Designing a minibinder for DksA

The target is the RNA polymerase-binding protein DksA from Desulfobacterales.

Target sequence: MEEKDLEYFTQLLNTQLAELENRTKYTDIREMTQNNGLQDPLDIASSDMEKNMLLRIRERESRLISKIKQALELIAEGTYGTCEICGDDIPVKRLEARPVTTQCIECKTREELIERIRQNK

Starting minibinder: NPRERIRRRMKRFLNRLRRRVLRFFRKLIRRLKEAGGKSERLVEIAKRIQRAILLVITMLERAVDAAQ

In silico complex, binder last:
């Protein structure tokens, strides 16, 4: 992977990280304070469903933050863009589409197939 | 649970080993490419060795996951 590509992905990942960390910080404060005083059982049930949806969104964002930090660490170590399973180079086009991936398409497809077989058995 | 703690420690160890292998071979392959000449064949040999080592690590990781 060329140095210009590493600089591009470093900037991209740092920008995404800053945006997500800012959003997470402000949203958590708002979520914690919004639902005081609900007394009607239907309003409480609707509020619980909304809280569960917001928690799932938060979890996805937190996982993405962790993956971005991992990708930045791999850039610092010099292994970004190398498949962690087989060691082949991950095409820049795949990294442009999914900058946090650590596996080439072939290894990712194989792992998803194996996991599906295990869950069905 | 002591068995789960051992599993997590083994998986962390295997992950650190995987990353060391990736770093070592990336540096080696870069140096081989810079050397020129017949380097393409040496790079292919290095990639095959790397793949074999990473496969062993993956098989060990799967064995740790399967342990009861």
């Amino acid at each position: 992977m060329e140095e210009k590509d590493l600089e591009y992905f470093t900037q991209l990942l740092n920008t995404q990280l800053a945006e997500l960390e800012n959003r997470t910080k402000y949203t958590d404060i708002r979520e914690m304070t919004q639902n005081n005083g609900l007394q009607d059982p239907l309003d409480i049930a609707s509020s619980d469903m909304e809280k569960n949806m917001l928690l799932r969104i938060r979890e996805r964002e937190s996982r993405l933050i962790s993956k971005i930090k991992q990708a930045l660490e791999l850039i610092a170590e010099g292994t970004y863009g190398t498949c962690e399973i087989c060691g082949d180079d991950i095409p820049v086009k795949r990294l442009e589409a999914r900058p946090v991936t650590t596996q080439c398409i072939e290894c990712k497809t194989r792992e998803e197939l194996i996991e599906r077989i295990r869950q069905n058995k | 649970n002591p068995r789960e703690r051992i599993r997590r420690r083994m998986k962390r160890f295997l992950n650190r080993l995987r990353r060391r292998v990736l770093r070592f071979f990336r540096k080696l392959i870069r140096r081989l490419k810079e050397a020129g000449g017949k380097s393409e064949r040496l790079v292919e040999i290095a990639k095959r060795i790397q793949r074999a080592i990473l496969l062993v690590i993956t098989m060990l990781e799967r064995a740790v996951d399967a342990a009861q």

All structures and binding effects described here are computed, and it would take experiments to confirm them.

The first mutant changes the binder in three places: R to I at position 23, R to K at position 51 and A to D at position 66. Together these are predicted to improve binding. On helix 1, I23 gives up a salt bridge to target E77 but still rests against E77 and T79. On helix 2, K51 keeps the salt bridge to target D88 and adds packing against C86, while D66 pairs with the target's positively charged R118. The new contacts may outweigh the lost one, though no single change can be credited. This mutant becomes the parent, the design on which further changes are made.

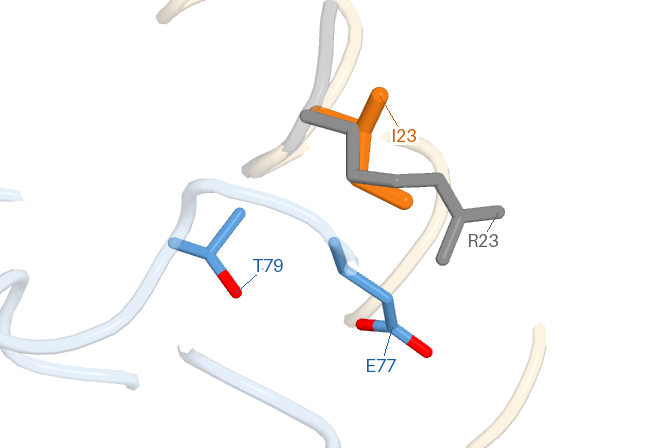
R to I at position 23, with the old side chain in gray, the new one in orange and target E77 and T79 in blue. The close-ups each come from a single predicted structure, whose polar contacts are dashed; the text follows the consensus of the predictions, so the two can differ.

Next come I to V at position 23 and R to L at position 62, which are predicted to impair binding. The shorter valine reaches target T79 but no longer E77. On helix 2, uncharged leucine cannot keep arginine's salt bridge to target E111, and the bridge from binder D66 to target R118 disappears too. Any of these losses could matter, and the parent stays.

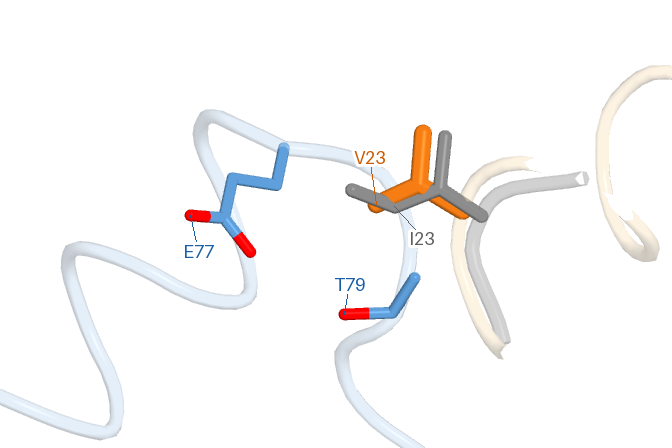
I to V at position 23, beside target E77 and T79.

Changing R to A at position 26 and I to T at position 49 is predicted to improve binding. R26, on helix 1, hydrogen-bonds to the backbone of target G78 and lies against G78 and T79, whereas alanine only grazes them. Position 49, on helix 2, has no lasting target contact either way. The contacts do not explain the gain, but both changes are carried forward.

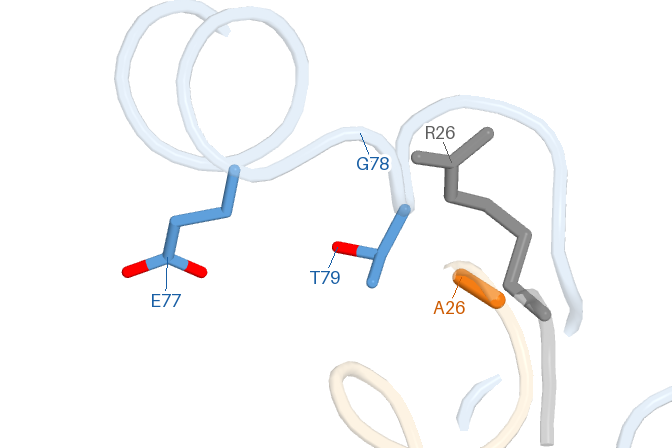
R to A at position 26, near target E77, G78 and T79.

With L to Y at position 55 and M to F at position 59, both on helix 2, predicted binding improves again. Leucine has no regular partner on the target, but the larger tyrosine settles against target C86, alongside binder K51 and L54. Position 59 stays out of the interface. Fuller coverage of this target loop by the aromatic ring is a plausible reason, although the changes are not tested separately. Both join the parent.

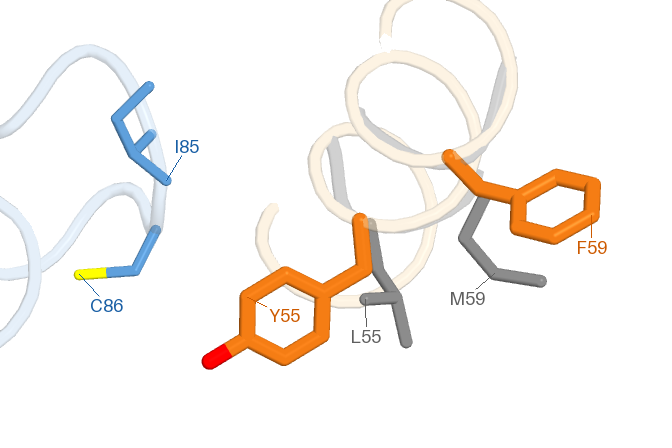
L to Y at position 55 and M to F at position 59, with target I85 and C86.

A mutant with R to Y at position 62 and V to I at position 64 is predicted to bind about as well as the parent. In this parent, R62 only brushes target R110, I114 and R118. Y62 leans on I114 and makes a backbone hydrogen bond with R118, while position 64 remains out of contact. The closer fit to this target helix brings no evident advantage, and neither change is kept.

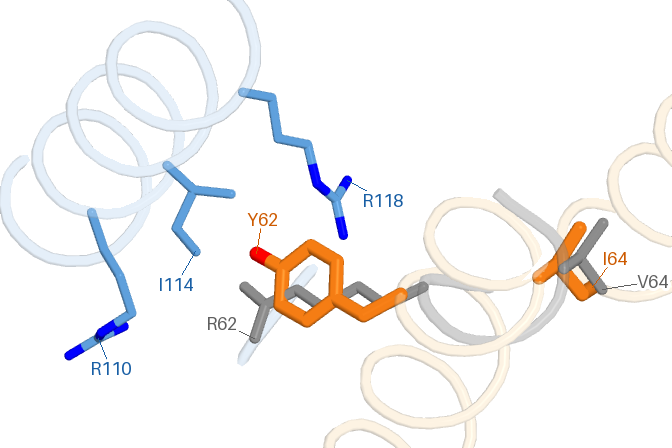
R to Y at position 62 and V to I at position 64, with target R110, I114 and R118.

Combining K to V at position 51, Y to L at position 55 and R to G at position 62 is predicted to impair binding severely. The binder can no longer be placed reliably on the target, so only the old contacts offer clues. Valine cannot replace K51's salt bridge to target D88, and K51 and Y55 both cover target C86. Glycine may also loosen helix 2. The parent is retained.

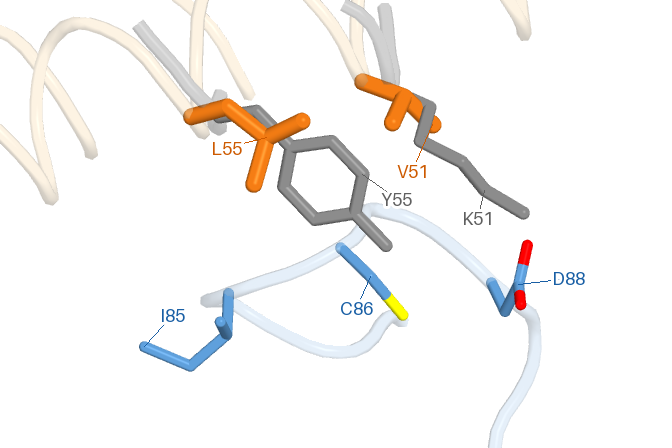
K to V at position 51 and Y to L at position 55, with target I85, C86 and D88.

L to M at position 22 and L to E at position 54 also cause a large drop in predicted binding, with no dependable model of the complex. In the parent, L22 on helix 1 sits against target E84, and L54 on helix 2 against I85 and C86. A charged glutamate probably suits that nonpolar patch poorly, especially with acidic target residues nearby, though methionine may share the blame. Both leucines stay.

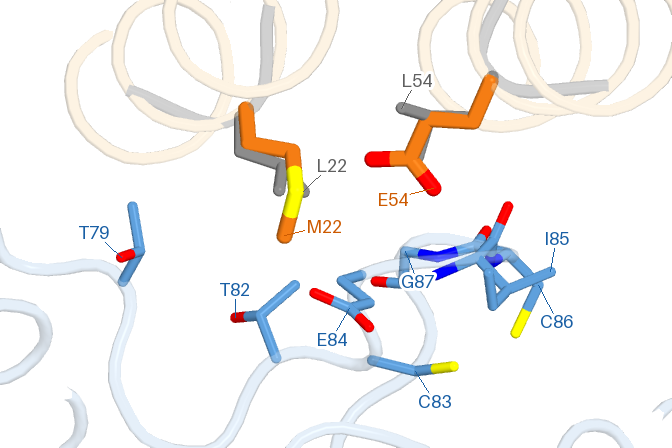
L to M at position 22 and L to E at position 54, laid onto the parent's pose near target E84, I85 and C86.

Pairing S to G at position 39 with R to Y at position 62 leaves predicted binding essentially unchanged. Position 39, on helix 2, does not engage the target, and tyrosine again meets target I114. As in the earlier Y62 mutant, that packing seems to add little, and the parent stands.

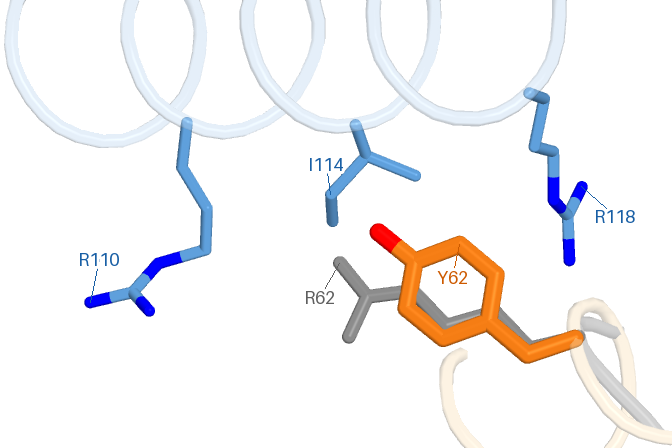
R to Y at position 62, beside target R110, I114 and R118.

Q to R at position 50 and L to M at position 60, both on helix 2, make little difference to predicted binding. Arginine preserves glutamine's hydrogen bond to the backbone of target G87 and adds some packing there. Both side chains are long hydrogen-bond donors, which may be why either serves. Position 60 has no stable target contact, and neither change is adopted.

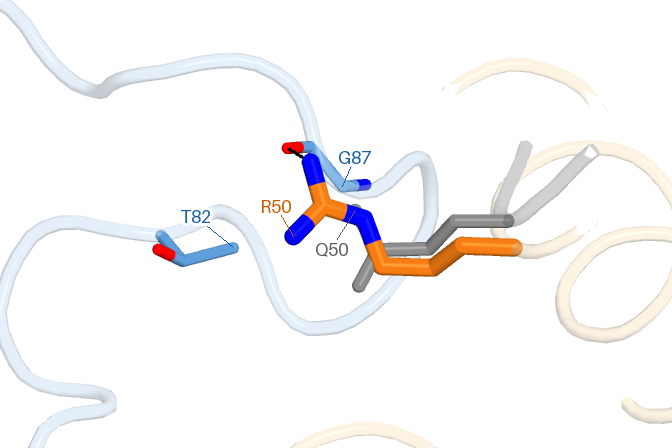
Q to R at position 50, with target T82 and G87.

The mutant with N to S at position 1 and F to P at position 13 is predicted to bind much like the parent. Neither site, at the binder's N-terminus or in helix 1, holds on to the target before or after. Proline usually disrupts helices, so its apparent tolerance here deserves caution. The parent carries on unchanged.

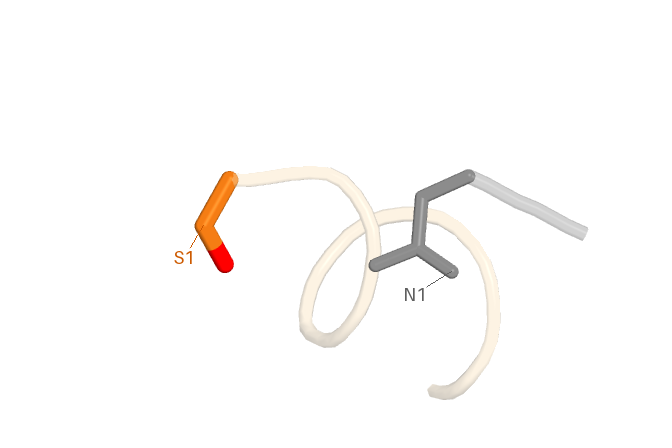
N to S at position 1, with the old binder laid onto the new pose and no target residue near enough to draw.

Changing L to F at position 22 and R to V at position 62 is predicted to impair binding greatly, and no convincing bound arrangement emerges. A bulky, rigid ring may not fit where L22 meets target E84. R62 has little contact to lose, but valine is less comfortable in a helix and could contribute. Both changes are dropped.

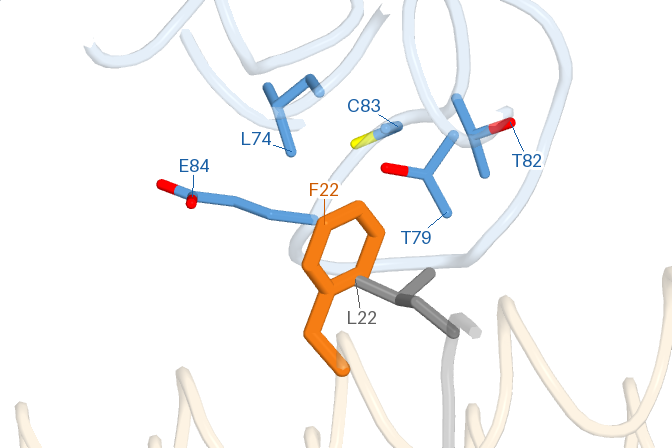
L to F at position 22, among target L74, T79, T82, C83 and E84.

I to Y at position 23 and A to N at position 26 are predicted to impair binding. Tyrosine rests on target E77 as isoleucine does. Asparagine adds hydrogen bonds to target T82 and the G78 backbone, and packs against T79 and T82. These contacts do not account for the decline, a reminder that a busier interface need not be a better one. The parent keeps I23 and A26.

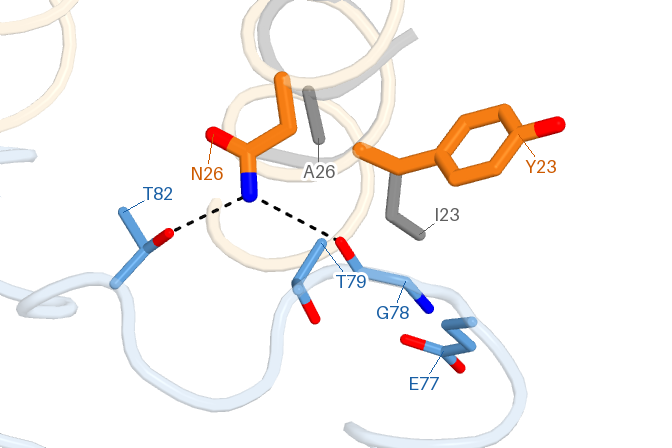
I to Y at position 23 and A to N at position 26, with target E77, G78, T79 and T82.

Predicted binding falls sharply with R to M at position 18 and R to K at position 30, both on helix 1, and the binder's placement becomes uncertain. In the parent, R18 lies along target E84 and hydrogen-bonds to its backbone, while R30 merely skims target G78. Methionine's side chain cannot donate that bond, making position 18 the likelier cause. The mutant is set aside.

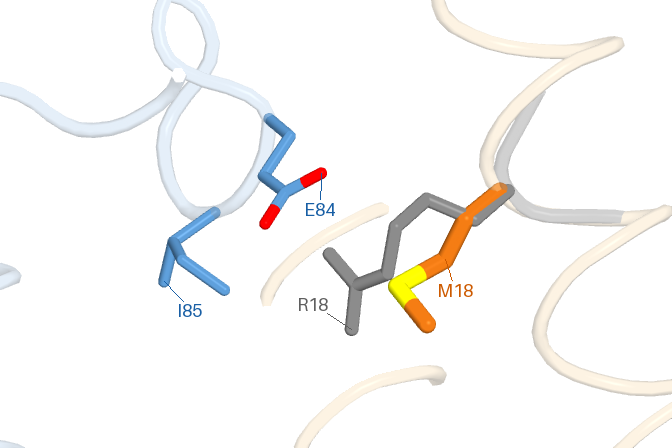
R to M at position 18, laid onto the parent's pose beside target E84 and I85.

Q to F at position 50 together with D to S at position 65 is predicted to impair binding heavily, leaving no trustworthy complex to inspect. Phenylalanine cannot make Q50's hydrogen bond to the backbone of target G87. Serine lacks the charge with which D65, late in helix 2, forms a salt bridge as it lies against target R118. Either loss could be responsible, and the parent remains.

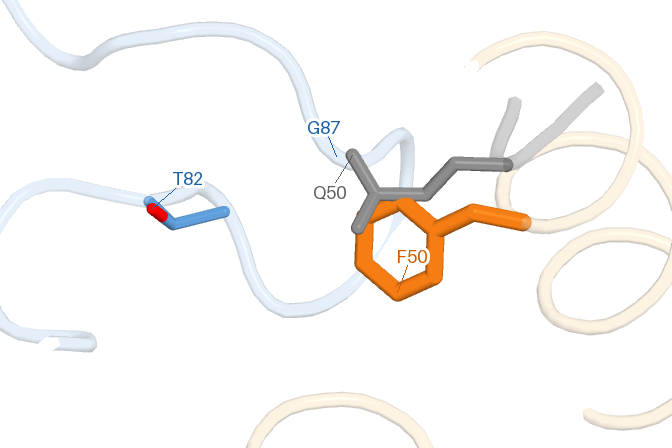
Q to F at position 50, near target T82 and G87.

A to L at position 35, E to A at position 44 and L to M at position 60 are together roughly neutral for predicted binding. None of these helical positions makes lasting contact with the target in either design, which fits the result. The changes are not kept.

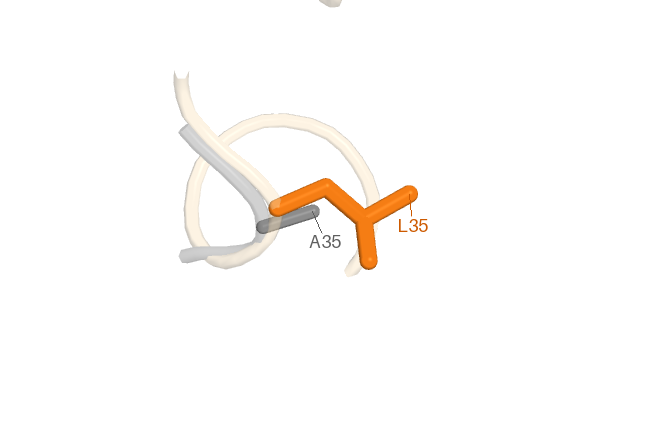
A to L at position 35, with no target residue close enough to show.

With R to L at position 18 and D to M at position 65, binding is predicted to be far weaker, and the binder finds no clear seat. Nonpolar side chains can supply neither R18's hydrogen bond to the backbone of target E84 nor D65's salt bridge to target R118. Hydrophobic bulk seems a poor substitute at one or both sites. The parent is kept.

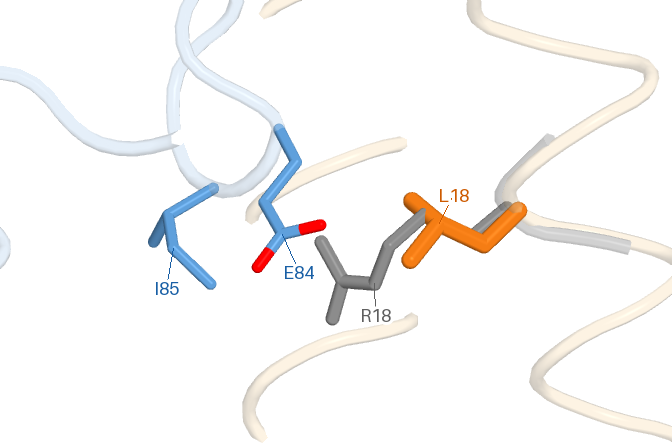
R to L at position 18, laid onto the parent's pose with target E84 and I85.

R to T at position 18 and A to G at position 26 are likewise predicted to impair binding severely, with no reliable bound structure. Threonine is polar but probably too short to reach the backbone of target E84, and glycine may destabilize helix 1. Neither is retained. Every replacement of R18 fares badly, suggesting that both reach and hydrogen bonding matter, although each comes with another change.

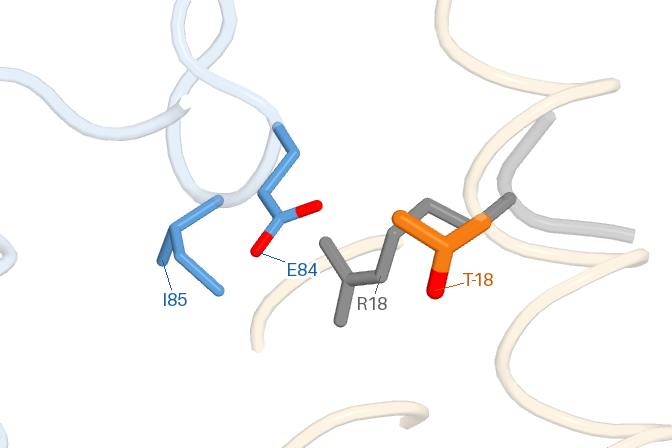
R to T at position 18, next to target E84 and I85.

The best design is therefore the fourth mutant, which carries I23, A26, T49, K51, Y55, F59 and D66. It is predicted to bind far better than the starting minibinder, and its interface is modelled with confidence.

Final sequence: NPRERIRRRMKRFLNRLRRRVLIFFAKLIRRLKEAGGKSERLVEIAKRTQKAILYVITFLERAVDDAQ

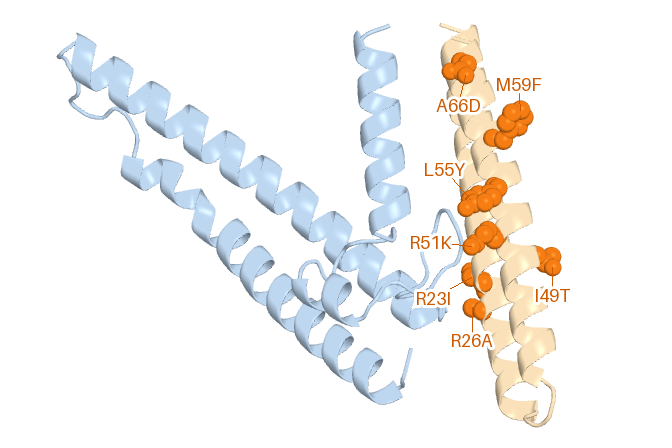
The final complex, with the target in pale blue, the binder in pale orange and side chains that differ from the start as orange spheres.

The predictions favor a binder that grips the target's loop from E84 to D88 with both helices. Long hydrogen-bond donors reach the loop's backbone: arginine at binder position 18, and glutamine or arginine at 50. Leucines at 22 and 54 and tyrosine at 55 cover target E84, I85 and C86, while a positive charge at 51 meets target D88. Flanking this core, binder R19 pairs with target E73 and E77, binder I23 lies against E77, and aspartates at 65 and 66 face target R118. Alanine is enough at position 26, and tyrosine at 62 offers no predicted gain.

Because changes are always tested in combination, the cautions are inferences. The predictions argue against replacing R18, putting a ring at 22 or a negative charge at 54, and removing the hydrogen-bond donor at 50 or the charges at 51 and 65.